The target is the CarD-like/TRCF RNAP-interacting domain-containing protein from Erysipelotrichia.

Target sequence: MKQFNVNDSVIHFREGLATIHGVNKMNNRDYFLVRINKTNGETIYVPFASANDIIRAIMTKEEADDLLRYIKTIKKEFNTNTKQRRDAYKRRLASGSVKEISHLYRELYFYYQIGGEGNDEIKLGPVDFELLNYAHNMLMDELALSYDQPRREIEQFVEKRINEL

Starting binder sequence: MTKIEKLKELFIAEYPEQYEELVKDGDEEALLKLLTTEYGEEYLKHFPNPSPEFLEEYKKILKEE

Structure prediction before any mutation:
Amino acid sequence: MKQFNVNDSVIHFREGLATIHGVNKMNNRDYFLVRINKTNGETIYVPFASANDIIRAIMTKEEADDLLRYIKTIKKEFNTNTKQRRDAYKRRLASGSVKEISHLYRELYFYYQIGGEGNDEIKLGPVDFELLNYAHNMLMDELALSYDQPRREIEQFVEKRINEL
Amino acid sequence: MTKIEKLKELFIAEYPEQYEELVKDGDEEALLKLLTTEYGEEYLKHFPNPSPEFLEEYKKILKEE
Repeated sequence: MKQFNVNDSVIHFREGLATIHGVNKMNNRDYFLVRINKTNGETIYVPFASANDIIRAIMTKEEADDLLRYIKTIKKEFNTNTKQRRDAYKRRLASGSVKEISHLYRELYFYYQIGGEGNDEIKLGPVDFELLNYAHNMLMDELALSYDQPRREIEQFVEKRINEL
Repeated sequence: MTKIEKLKELFIAEYPEQYEELVKDGDEEALLKLLTTEYGEEYLKHFPNPSPEFLEEYKKILKEE
């Protein structure tokens, strides 16, 4: 079980990058005050007793490298059944697992690599695009911290790092 | 007209066939919502080259209060 401290950067399994701003006690229960790190981000009360089900620590550099190695193994797959495809995206996002979420990152990568007029295999609707971009931004927000890189440089850094590994 | 109604008419004028496909897939509401977000312009990059007039009007509609 990991300990969480005030001022830690953490990952909220649904909201992404967040910061523990404080601790509060209500009705004889202790809560972390977790501020989501985005414009107009909310503060969420996370009970101590269930914190490990809701938040986790930022990946270390070694863990991030292992994730990038895993990402390299992900095969190009595109389910043409729209409902099944979107249900799978949502399931992966809800899992809170970086490995599961990285499949969405890799799918968006394939989309841009193949993008333009010439590829009839991949047609993303607006819901697909929203879910894939959400996953992409969640991973890039965390990896910027794991690798100690500026957020606006992390996409290029990750692309380079994947090729090195 | 509302911002959404303006976006709908603008999109249909530029991409009528693509709009029909999105409606058949049940994606109309999702499309119009996406177009109002920070991701809208990025999504449009994957459509056939939009006219300069379309892009100008799109950005104008997004600035409306």

Nothing here rests on measurement: all structures and effects on binding are computed predictions.

Taken on its own, E to Q at position 21 of the binder appears to disfavor predicted binding. E21, in helix 2, has no stable contact with the target, yet removing its charge leaves the mutant without a reliable pose. The contacts do not explain this, and the starting design remains the parent sequence.

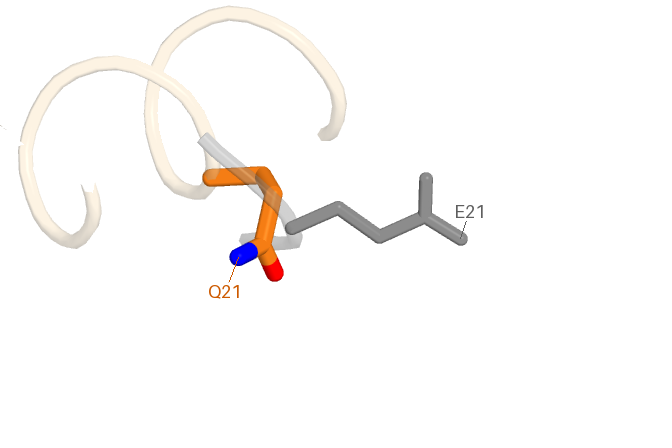
E to Q at position 21, with the old side chain gray and the new one orange; target residues, blue in these close-ups, are too distant to be drawn. Each close-up shows one of several predicted models, with close polar atoms joined by dashes; only those that persist from model to model count as bonds in the text.

What is modeled next is L to A at position 34, Y to F at 43 and H to I at 46, and the combination appears to impair binding. In the parent sequence, L34 rests on the target's P126, Y43 hydrogen-bonds to the target's L124 backbone, and H46 hydrogen-bonds to its Y111. The substitutions shorten a nonpolar contact and remove both polar groups, any of which could explain why no dependable pose emerges.

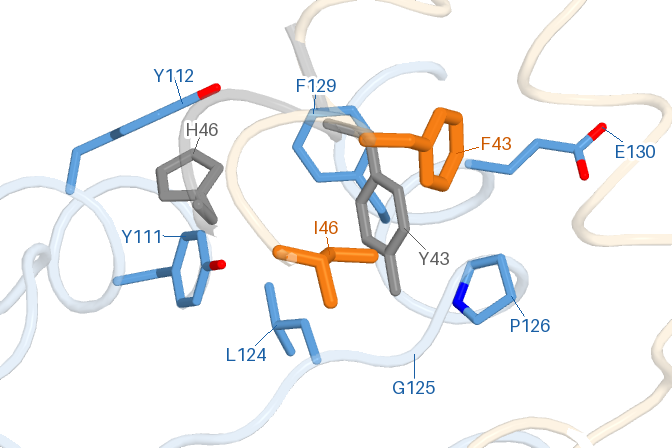
H to I at 46 and Y to F at 43, overlaid on the parent pose near target Y111, Y112, L124, P126 and F129.

Predicted binding after L to S at position 22, D to N at 27 and L to K at 31 is reduced, tentatively. All three original residues touch the target's P126, and D27 also forms a salt bridge with its R86. The mutant cannot be placed with confidence, plausibly because it surrounds a nonpolar proline ring with polar groups while giving up the charge pair.

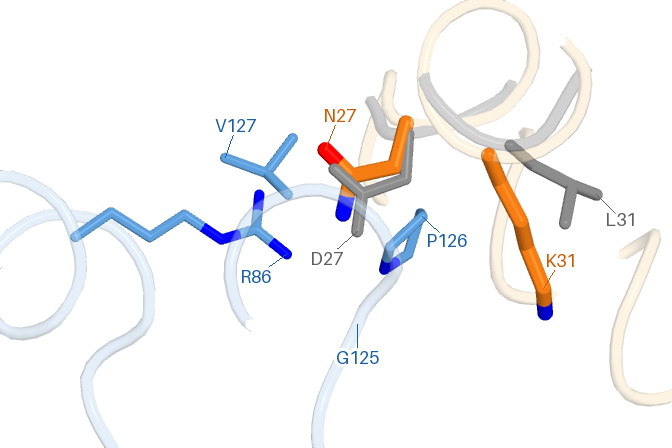
D to N at 27 and L to K at 31, overlaid on the parent pose near target R86, G125, P126 and V127.

As far as modeled binding goes, combining L to G at position 34, E to D at 42 and Y to F at 43 is detrimental. Glycine removes a side chain from the target's P126 and tends to destabilize helices. Aspartate shortens the residue that hydrogen-bonds to target Y112, and phenylalanine cannot bond to the target's L124 backbone. The pose is uncertain, and the causes cannot be separated.

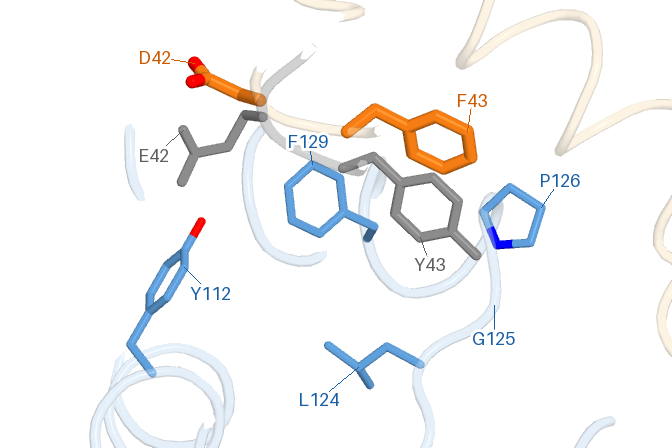
Y to F at 43 and E to D at 42, overlaid on the parent pose near target Y112, L124, P126 and F129.

By itself, D to Y at position 27 appears to disfavor binding in the model, which finds no convincing pose. This isolates the helix 3 aspartate that pairs with the target's R86. Tyrosine is neutral and much larger, so lost charge, crowding beside target P126, or both may be responsible.

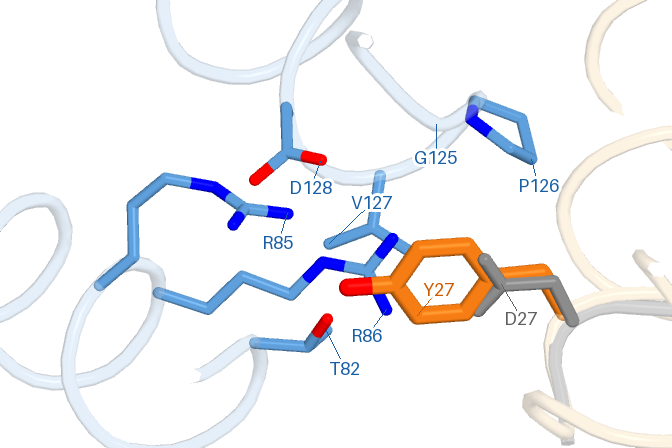
D to Y at 27, overlaid on the parent pose near target T82, R85, R86, P126, V127 and D128.

Modeled together, Y to D at position 39, E to D at 42 and P to K at 48 appear to leave binding about the same. Y39 lies against the target's N133 and hydrogen-bonds to its N137, whereas D39 bonds to N133. D42 still touches target Y112 but loses the hydrogen bond to it and the contact with F129. Position 48 stays clear of the target, and the binder's H46 gains target G115. These polar contacts seem exchangeable, and the parent sequence is kept.

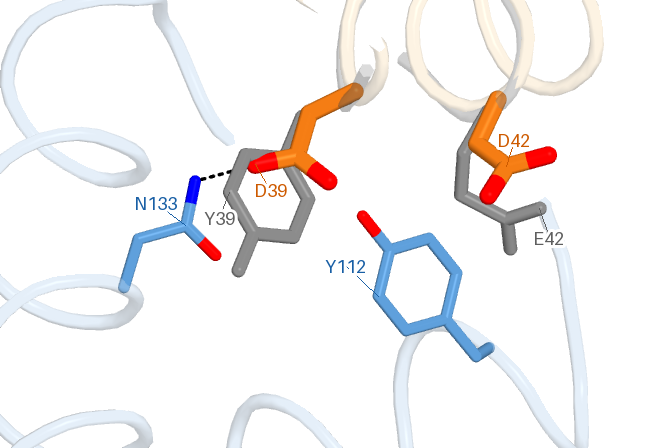
Y to D at 39 and E to D at 42 near target Y112 and N133, with the old binder overlaid on the new pose.

Predicted binding after E to V at position 42 is improved, tentatively. Valine keeps the contact with the target's F129, and the hydrogen bond to target Y112 now involves backbone. Nearby in helix 4, Y39, Y43 and K45 gain contacts with the target's F129, L124 and Y112, respectively. A compact nonpolar group probably suits this aromatic surface better than a carboxylate. The mutant becomes the parent sequence.

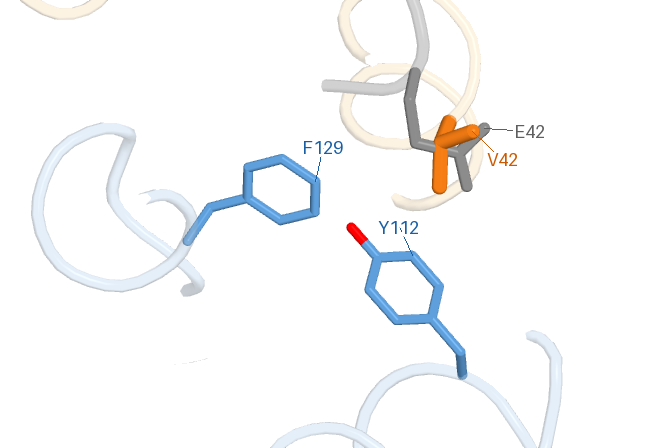
E to V at 42, with target Y112 and F129.

For predicted binding, the combination of E to Q at position 21, D to M at 25 and Y to A at 39 is beneficial. E21, which in this parent forms a salt bridge with the target's K123, gives way to a glutamine that touches target I122 and hydrogen-bonds to its backbone. The pose shifts, and the binder's M25, Q18 and F47 also meet I122. A39 gives up the target's N133 and N137 and only grazes F129, while V42 loses its hydrogen bond.

The new nonpolar contact around I122 may outweigh these losses. Q21 was unfavorable alone in the starting design, so its effect seems to depend on context. All three substitutions are carried forward.

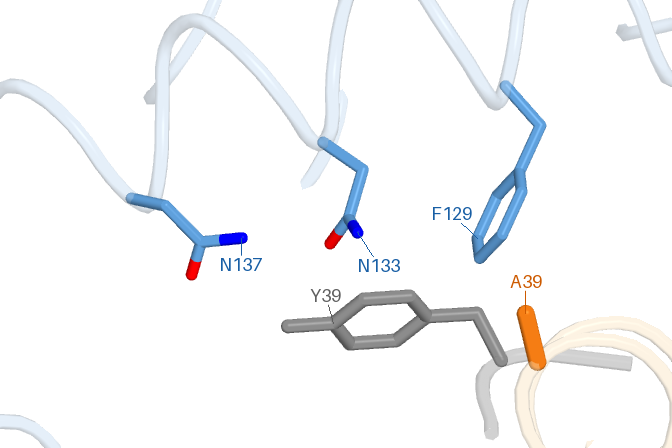
Y to A at 39, with target F129, N133 and N137.

Taken together, L to M at position 22, D to E at 27 and A to K at 30 appear to disfavor predicted binding. M22 and K30 sit more firmly against the target's P126 than their predecessors. E27 keeps the salt bridge with target R86 but loses aspartate's hydrogen bond to the V127 backbone. As the pose shifts, the binder's L31 leaves P126 and its Q21 loses the bond to I122. Keeping the charge at 27 is not enough here, perhaps because the longer side chains displace the binder.

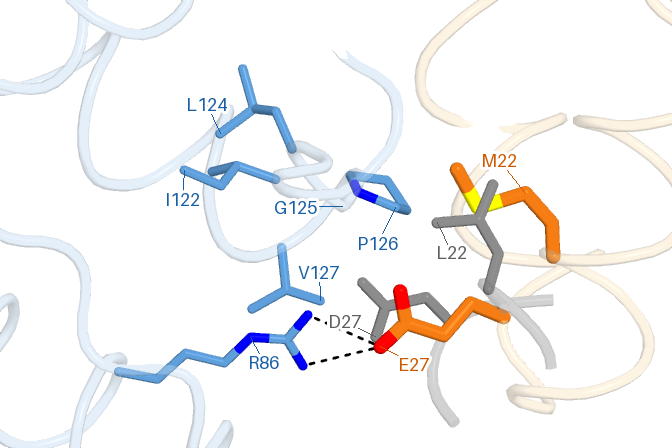
D to E at 27 and L to M at 22, with target R86, I122, L124, G125, P126 and V127.

What is modeled in this case is L to I at position 22, and it appears to enhance binding. Leucine only brushes the target's I122, G125 and P126, whereas isoleucine settles against P126. The two are the same size, so the gain probably comes from shape, with the branch nearer the backbone fitting the proline ring better. I22 joins the parent sequence.

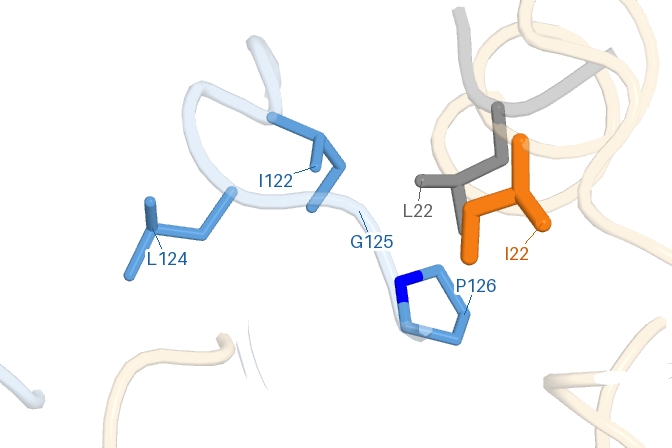
L to I at 22, with target I122, L124, G125 and P126.

Predicted binding after L to A at position 10 is essentially unchanged. Neither residue at this helix 1 position makes a lasting contact with the target, which fits the neutral result. The parent sequence keeps its leucine.

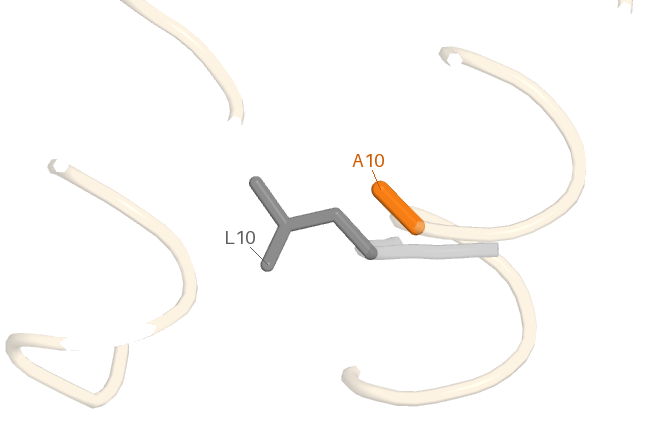
L to A at 10, with no target residue near enough to draw.

As far as computed binding goes, L to A at position 10 with A to K at 13 and P to V at 48 is beneficial. None of the new residues holds a contact with the target, and P48's contact with target G118 disappears. The pose shifts, however: the binder's Q18 and Q21 leave the target's I122, F47 gains its L108 and Y111, and A39 closes on its F129.

Since A10 alone was neutral, the gain presumably needs K13, V48 or both. Replacing the rigid proline may let neighboring F47 seat better, though no mutant isolates this. All three substitutions enter the parent sequence.

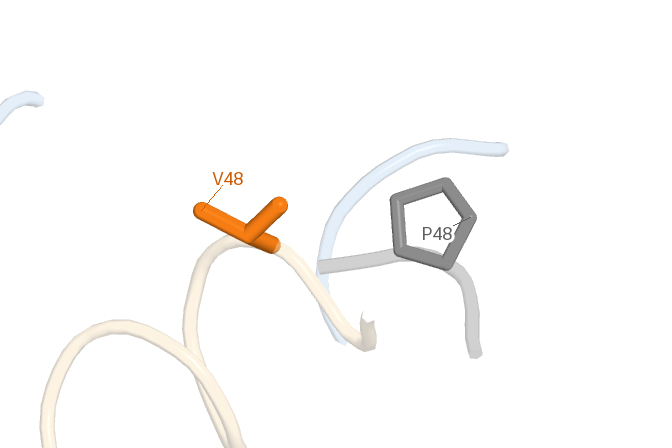
P to V at 48, with the old binder overlaid on the new pose and no target residue near enough to draw.

As a set, I to G at position 22, D to Y at 27 and F to Y at 47 appear to strongly disfavor predicted binding, and no trustworthy pose remains. Glycine strips a contact from the target's P126, and tyrosine at 27 was already unfavorable alone. F47 nestles among the target's L108, Y111, Y112, L124, G125 and F129, where an added hydroxyl could be hard to bury, but its share of the loss is unknown.

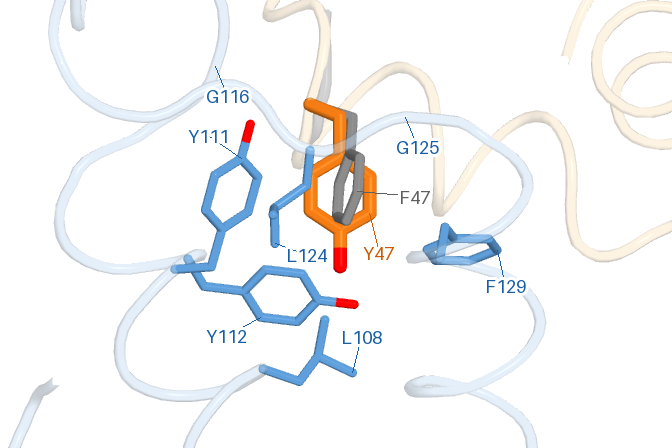
F to Y at 47, overlaid on the parent pose among target L108, Y111, Y112, G116, L124, G125 and F129.

Modeled next are A to L at position 10, L to F at 31 and Y to F at 43, which appear to impair binding greatly. L10 stays off the target, F31 still meets target P126, and F43 keeps P126 and F129 while adding G125. Elsewhere, the binder's F47 trades the target's L108 and Y111 for K123, H46 picks up Y111, and A39 leaves F129. Unseating F47 may contribute, although the contacts do not fully explain so large a drop.

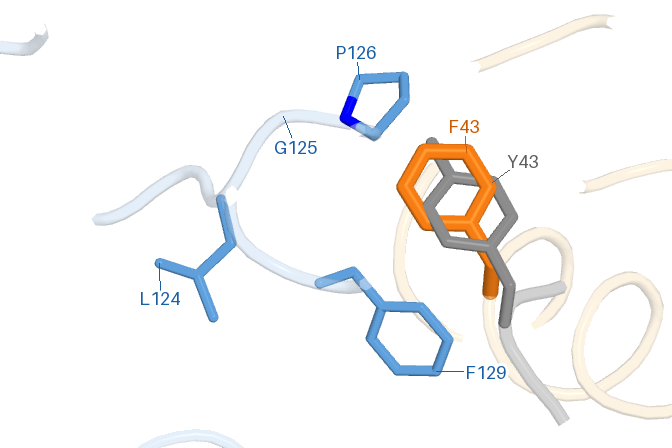
Y to F at 43, with target L124, G125, P126 and F129.

Predicted binding after E to K at position 17 is reduced, tentatively. E17, in helix 2, has no steady partner on the target, and K17 makes only glancing contact with target D120. Those opposite charges might be expected to help, so the contacts leave the loss unexplained.

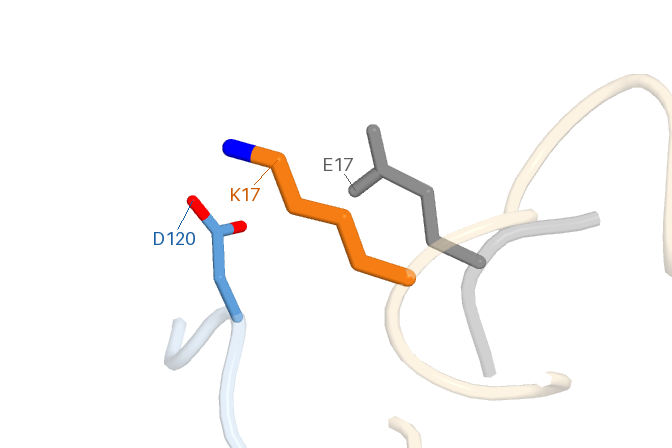
E to K at 17, with target D120.

For modeled binding, Q to L at position 18, D to Q at 27 and L to Y at 31 are together highly detrimental, leaving the pose unresolved. Q18 has no stable target contact in this parent. Glutamine at 27 removes the charge facing the target's R86, and tyrosine at 31 brings a bulky ring to its P126. Either could disrupt the fit of helix 3.

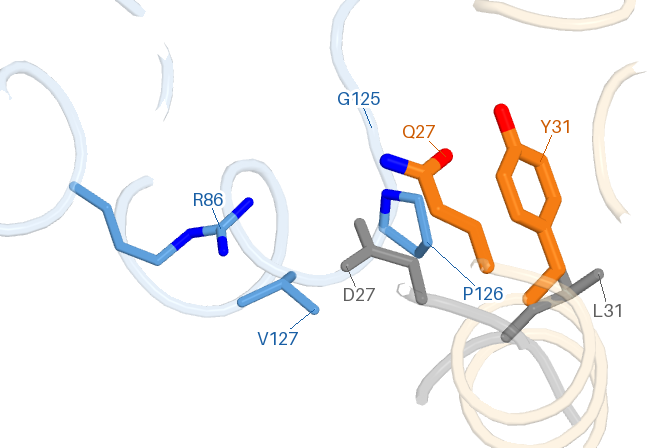
D to Q at 27 and L to Y at 31, with target R86, G125, P126 and V127.

Taken together, Q to N at position 18, A to Y at 30 and L to I at 31 appear to disfavor predicted binding severely. A30 only skims the target's P126, V127 and E130, and there may be no room for tyrosine. Isoleucine also reshapes the contact that L31 makes with P126. The mutant has no reliable pose despite retaining D27, so the parent sequence stands.

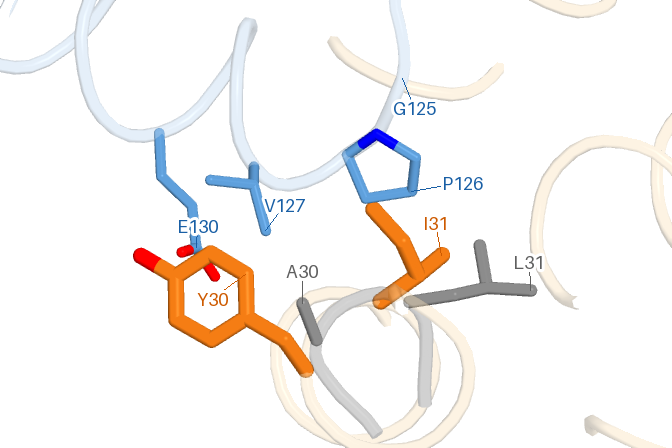
A to Y at 30 and L to I at 31, overlaid on the parent pose near target G125, P126, V127 and E130.

The best design overall carries A10, K13, Q21, I22, M25, A39, V42 and V48. It is predicted to bind far better than the starting design, with a confidently modeled interface.

Final binder sequence: MTKIEKLKEAFIKEYPEQYEQIVKMGDEEALLKLLTTEAGEVYLKHFVNPSPEFLEEYKKILKEE

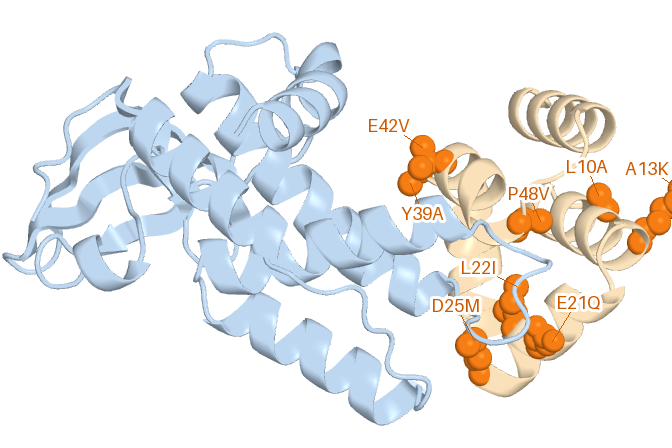
The whole final complex, with the target pale blue, the binder pale orange and side chains that differ from the start as orange spheres.

The predictions favor a binder that encloses the target's P126 with closely fitting nonpolar side chains: isoleucine at 22, leucines at 31 and 34, and the ring of Y43. Beside them they favor aspartate at 27, which pairs with the target's R86 and hydrogen-bonds to its V127 backbone despite the nearby like charge of D128. On helix 4, small nonpolar residues at 39 and 42 suit the target's F129, H46 rests against its Y112, and F47 fills the hydrophobic patch formed by its L108, Y111, Y112, L124 and F129. M25 adds a nonpolar contact with target L124.

The predictions argue against replacing D27, since every mutant that does so fares worse, and against lysine at 17. They also disfavor shrinking 22 or 34, placing large residues at 30, replacing L31, removing the hydroxyl of Y43 and adding one to F47, although these substitutions are seen only in combinations. Positions without direct contacts, such as 13 and 48, deserve attention too, because they may influence how the binder seats on the target.